# A nanobody against a LAGLIDADG homing endonuclease domain

A leucine on a target loop, flanked by two threonines, was the most distinctive residue of this site: several side chains of the starting nanobody gathered around it. The target was a homing endonuclease LAGLIDADG domain-containing protein from a marine sediment metagenome.

Target sequence: MCLEAYAAGIMDGDGSIQIQELHDRRTPVTKTRYRFIIYLAGCERAPIDLLCDQWGGGICETQTLTGRSYFKWWVMGDKATRFLEDILPYLVGKTDQALLALEFQHKDRDATDDKAMRARMRTLATRGKNSVTA

Starting nanobody: QVQLQESGGGSVQPGGSLTLSCAASGYIDDNSEMGWFRQAPGKENEGVAAILLISNLATYADSVKGRFTISRDNAKDTVYLRMNSLKPEDTAIYYCASRQEDPGRGERETYWGQGTQVTVSS

Predicted starting complex, target first:
Amino acid sequence: MCLEAYAAGIMDGDGSIQIQELHDRRTPVTKTRYRFIIYLAGCERAPIDLLCDQWGGGICETQTLTGRSYFKWWVMGDKATRFLEDILPYLVGKTDQALLALEFQHKDRDATDDKAMRARMRTLATRGKNSVTA
Amino acid sequence: QVQLQESGGGSVQPGGSLTLSCAASGYIDDNSEMGWFRQAPGKENEGVAAILLISNLATYADSVKGRFTISRDNAKDTVYLRMNSLKPEDTAIYYCASRQEDPGRGERETYWGQGTQVTVSS
């Protein structure tokens, strides 16, 4: 089994490629900064364990508001970049989001560029999800 | 701070349908969760349905599985609860909830709406 192709399939269905807006309140002046992160959530541990074993990141078990257990996997930084580079050839639905995230990680940026990239990422994510109607 | 506003409650006969909506004001991160609780007179709060905004994974209480569907508007911070095949036992005040993480503080907070009444009676 090609683990990269399997991971791409999971990401296309149940994953999220995000540029997060963070508000640092540790200082008297709130600073806004931006972070690339990959999230995956699922009811089954085994797929998440496979991703974490191969690409690292964090896992937690938690419960939904209805008390159902689920697992969250996340990866950031260089590990997230490596994850995207590995799975990119196999992505179908989230290829544009992955390319934008890699651009975010590899270029010199200022806060204006980061904000624009986050807005673009949200637009790409919304179009992908809204297109599944039939 | 997030404020939640429910709408869509009302009275319906058994077997009928209603759709509740919950609009959030303020910022909601995609790693957040939204859902619905209900409280019937003399009973404890029951988590009815929840959706993870990151993946649209939906979960339900056993008592409503197959009859209720939670969904979200991907362009807005709004979730819906479509309730079909309603029973008298579904009579309750329904509360929207959002569970938010504060990335700067490492805290998790739950925000509640004001509640909307759903009554199912003959």

The structures came from modelling, and the binding effects were computed from them, not measured. Numbering is sequential along each chain, not by an antibody scheme. Every change was made in the nanobody and compared with the template, the best design so far.

## 1. P103L

In CDR3, P103 only grazed target L22. Replacing it with leucine gave a predicted gain, and P103L entered the template. L103 packed on target Y39, while binder E107 gained a salt bridge with target R25. Covering the aromatic ring with a nonpolar side chain probably helped.

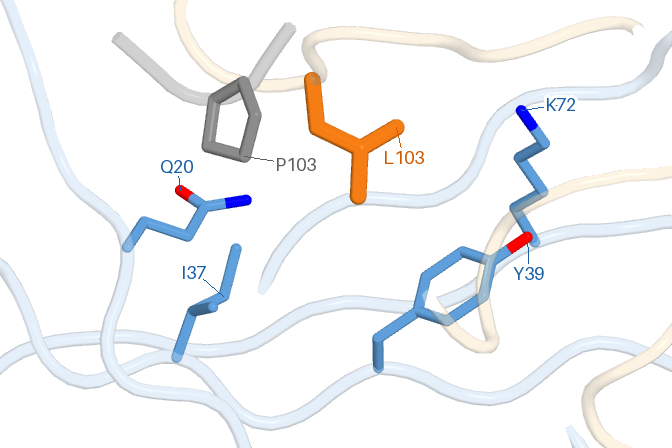
P103L near target I37 and Y39, with the old binder laid onto the new pose (old side chain gray, new orange, target residues blue). Only one of the repeated predictions is pictured each time, with dashes for its possible hydrogen bonds; the description keeps to bonds found in a majority of the models.

## 2. L52I/R99T/R108K

L52 in CDR2 rested on target Y70. In CDR3, R99 packed on target L65 and hydrogen-bonded to the Q63 backbone, while R108 brushed target T62. The combination was computed to be unfavorable.

I52 kept Y70 and added T64, and K108 made only light contacts. T99 lost the hydrogen bond and scarcely reached L65, making it a plausible but unproven cause.

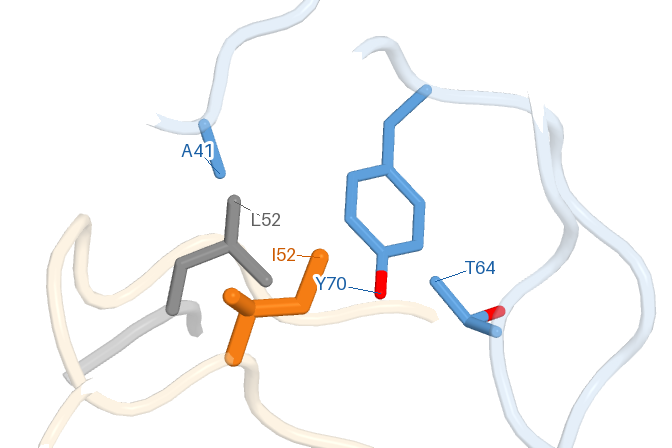
L52I beside target T64 and Y70.

## 3. E33K/T59R/E107G

E33 in CDR1 packed on target T64 and L65 and hydrogen-bonded to the L65 backbone. T59 in CDR2 hydrogen-bonded to target T64 and T66 and touched R68, while E107 in CDR3 paired with target R25.

A large predicted loss followed, and the model could not place the nanobody reliably. Two long cations may have disrupted the fit around the L65 loop, but no single change could be blamed.

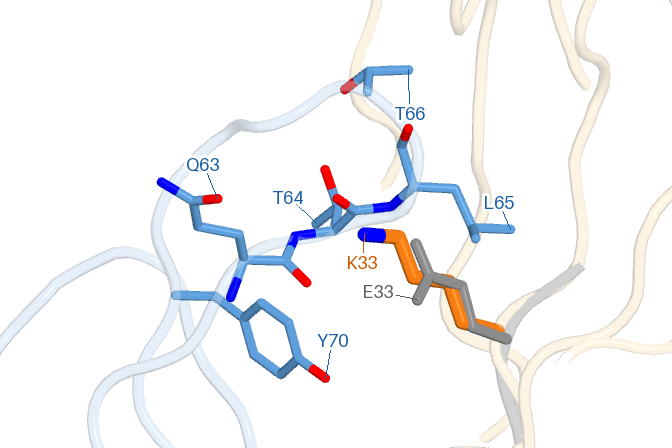
E33K near target T64, L65 and T66, with the variant laid onto the earlier design's pose.

## 4. I28D

I28 in CDR1 had no consistent partner. Aspartate here was predicted to be neutral and was not kept. D28 formed a salt bridge with target R122, while binder N31 lost contact with target Y39. Exposed ion pairs often barely repay the cost of shedding water, which may have applied here.

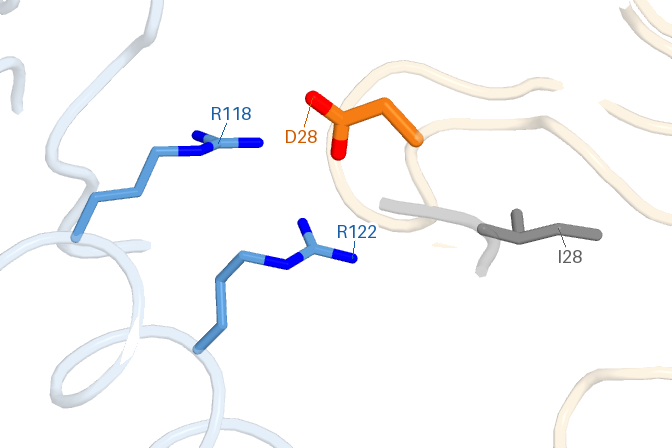
I28D with target R118 and R122.

## 5. D30Y

D30 in CDR1 lay loosely against target S16, Q18, A125 and K129. Tyrosine produced a large predicted gain and was carried forward.

Y30 packed on target Q20, and its neighbor D29 gained hydrogen bonds to Q20 and the E21 backbone. The ring seemed to settle CDR1 against this strand, outweighing the loss of the binder's N31 contact and E107 salt bridge.

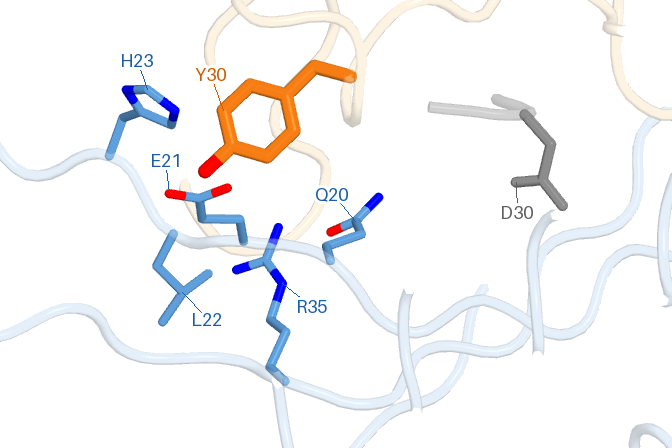
D30Y near target Q20 and E21, with the old binder laid onto the new pose.

## 6. Y27R/S55N/E107R

Y27 in CDR1 packed on target E21 and H23 and hydrogen-bonded to the E21 backbone. S55 in CDR2 skimmed target D14 and A41, and E107 no longer had a steady partner. Together the changes were predicted to be deleterious.

R27 paired with E21, and N55 hydrogen-bonded to the A41 backbone. However, R27 approached target R118, R107 approached target R25, and binder D29 lost its hydrogen bonds. Charge repulsion and a loosened CDR1 may both have contributed.

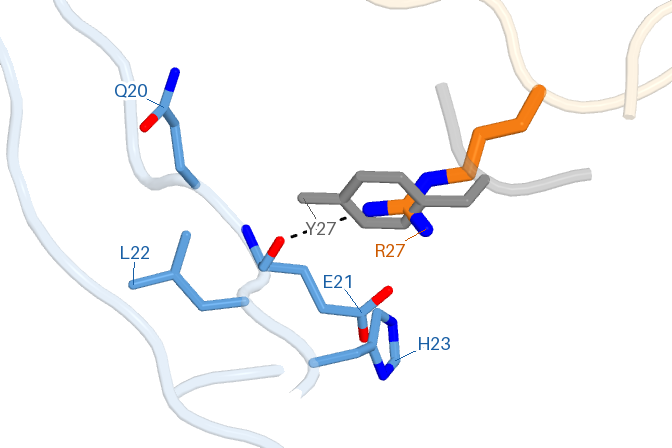
Y27R beside target E21 and H23.

## 7. Y30D/E101D/G104P

Y30 lay on target Q20. In CDR3, E101 formed a salt bridge with target K72, and G104 barely met target R35 and M76. The computed result was essentially unchanged, so the template stayed.

The pose shifted: D30 made only glancing contacts, and binder Y27 left target E21 and H23. D101 kept the salt bridge, and P104 packed on target R35, I37, W74 and M76. Better CDR3 packing may have offset the removal of the tyrosine.

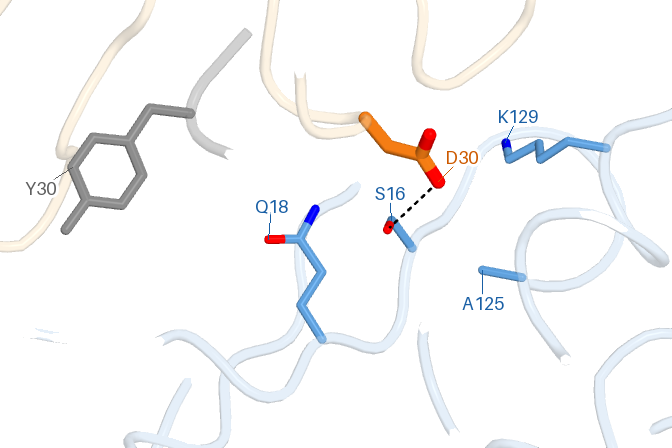
Y30D near target S16, Q18, A125 and K129, with the old binder laid onto the new pose.

## 8. N56L/G104E/R108L

N56 in CDR2 touched target V132, and G104 grazed target R35 and M76. R108 hydrogen-bonded to target T62, close to the like charge of K72. This set brought a predicted loss.

L56 packed on target K129, L108 had no steady contact, and binder L103 lost target I37. E104 formed salt bridges with target R33 and R35, but these did not rescue the combination. The cause remained unresolved.

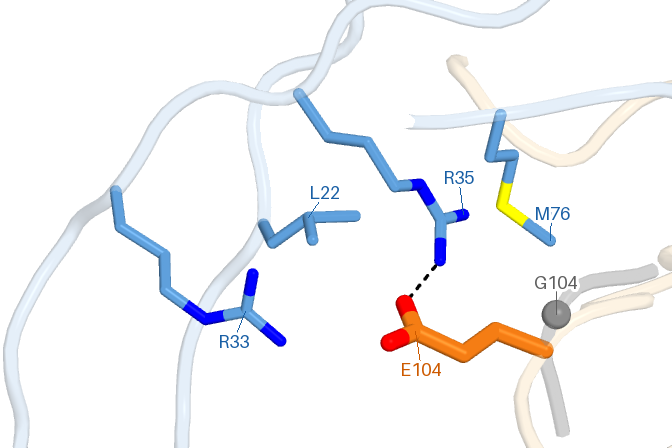
G104E with target R33, R35 and M76.

## 9. A50S

A50, at the start of CDR2, packed against target L65. Serine was computed to be unfavorable. It kept the same contact, so the contacts alone did not explain the result. A hydroxyl may have been costly to bury beside a leucine.

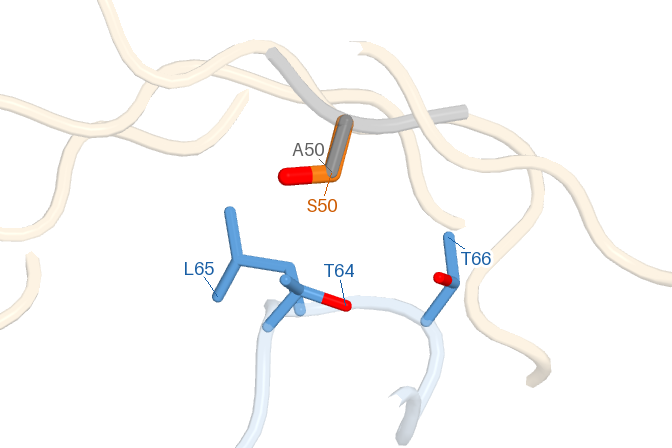
A50S beside target L65.

## 10. E101D/L103P/G104P

E101 paired with target K72. L103 packed on target I37, Y39 and W74, with a backbone hydrogen bond to W74, while G104 hardly touched R35 and M76. The trio was predicted to be beneficial and became part of the template.

D101 retained the salt bridge. P103 packed on Y39 and W74, and P104 covered I37, W74 and M76. Two prolines may have stiffened CDR3 over this nonpolar patch, though their effects were not separated. Unlike the starting proline, P103 now reached Y39, suggesting that this contact mattered more than leucine itself.

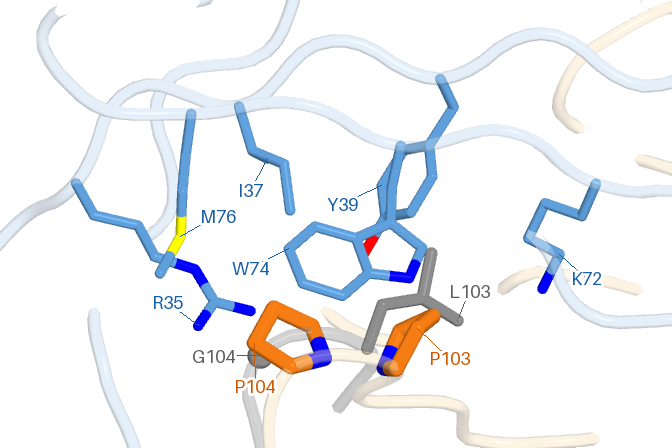
L103P and G104P near target I37, Y39, W74 and M76.

## 11. S55E

S55 now packed on target D14. Glutamate led to a predicted loss. E55 touched target A41 instead, and binder I54 lost its packing on target L40 and A41. The longer, acidic side chain may have avoided D14 and displaced its neighbor.

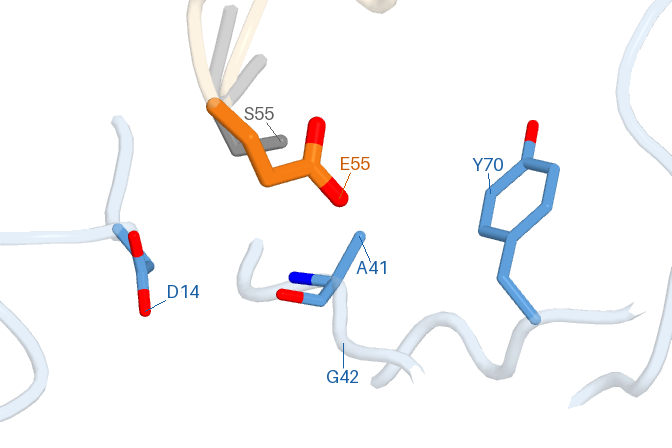
S55E near target D14 and A41.

## 12. L52I

L52 still rested on target Y70. On its own, isoleucine was predicted to be neutral and was not adopted. It kept Y70 and added T64, so either aliphatic shape seemed acceptable. This pointed toward the other changes in trial 2, although the template had since changed.

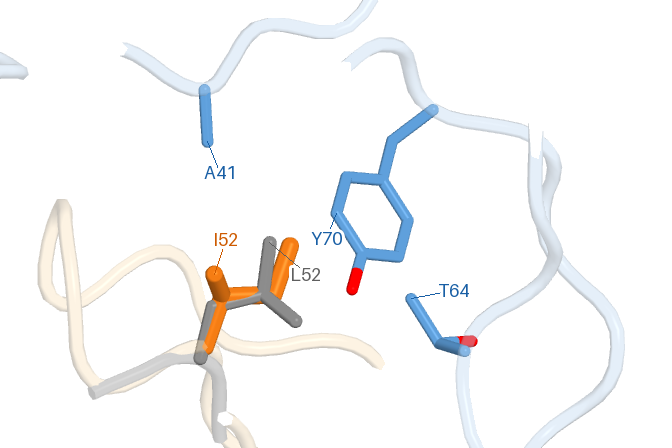
L52I with target A41, T64 and Y70.

## 13. T59S

T59 hydrogen-bonded to target T64 and T66 and packed on R68. Serine made no appreciable computed difference, and threonine stayed. S59 preserved both bonds, suggesting that the hydroxyl mattered more than the methyl group.

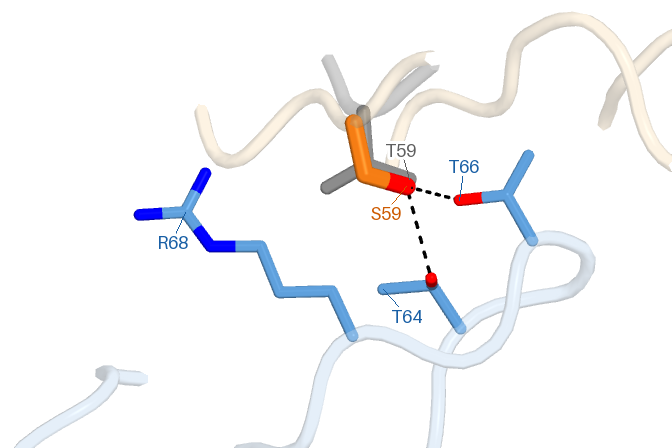
T59S with target T64, T66 and R68.

## 14. A50K

A50 offered only a methyl group to target L65. Lysine was predicted to be strongly deleterious. K50 touched T64 and L65, while binder I28, I54 and S55 each lost a contact. Together with the serine result, this suggested a tight site that tolerated polar or charged groups poorly.

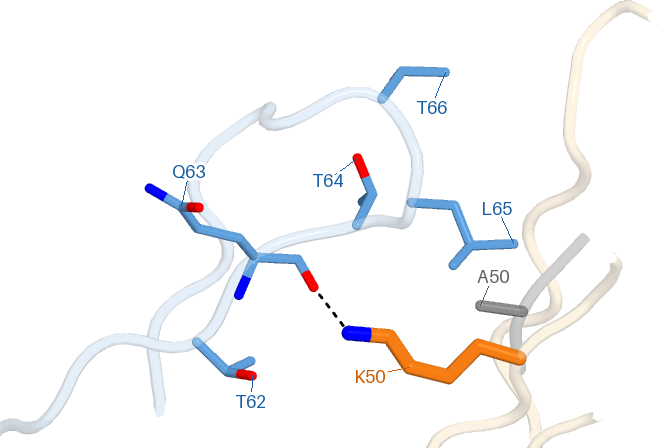
A50K against target T64 and L65.

## 15. R108S

R108 packed on and hydrogen-bonded to target T62, near K72. Shortening it to serine was computed to be neutral, leaving the template as it was. S108 had no steady contact, so relief from K72 repulsion may have balanced the lost bond.

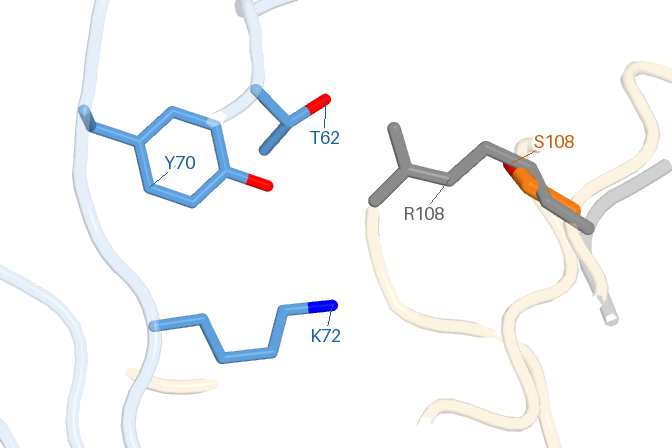
R108S near target T62 and K72.

## 16. D101E

D101 formed a salt bridge with target K72. Restoring glutamate gave neither a clear predicted gain nor a loss, and aspartate was retained. E101 made the same bridge, which suggested that the prolines accounted for the gain in trial 10.

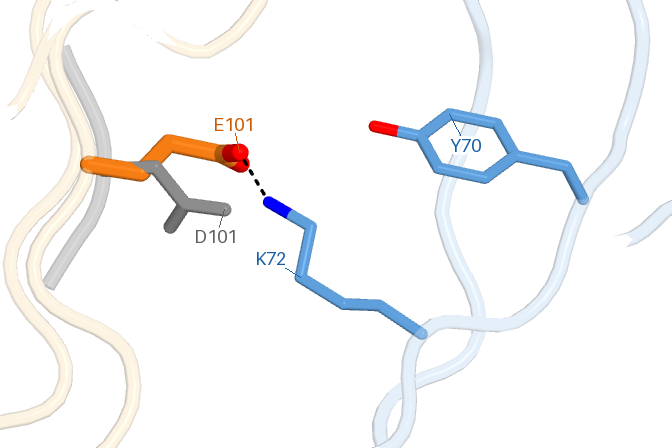
D101E with target Y70 and K72.

## What the target wants from a binder

The best design came from trial 10 and carried D30Y/E101D/G104P relative to the start. It showed a large predicted gain, with a confidently modelled interface.

Best design: QVQLQESGGGSVQPGGSLTLSCAASGYIDYNSEMGWFRQAPGKENEGVAAILLISNLATYADSVKGRFTISRDNAKDTVYLRMNSLKPEDTAIYYCASRQDDPPRGERETYWGQGTQVTVSS

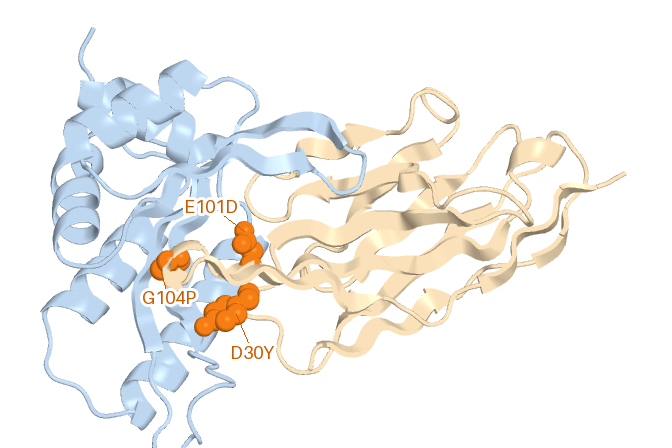
The final complex, with the target pale blue, the binder pale orange and side chains differing from the start as orange spheres.

The predictions favored tyrosine at binder position 30 against target Q20, with Y27 and D29 holding the neighboring E21 backbone. In CDR3, they favored nonpolar packing on target I37, Y39, W74 and M76, best supplied by prolines at 103 and 104. Either acid at 101 served target K72.

Around the target's L65 loop, they favored alanine at binder position 50 and accepted leucine or isoleucine at 52 and threonine or serine at 59. Binder E33 and R99 bonded to this region's backbone and seemed worth keeping, though neither was changed alone. R108 appeared dispensable.

The predictions disfavored serine or lysine at 50, glutamate at 55 and, less certainly, added cations near target arginines. New salt bridges were no guarantee of a predicted gain.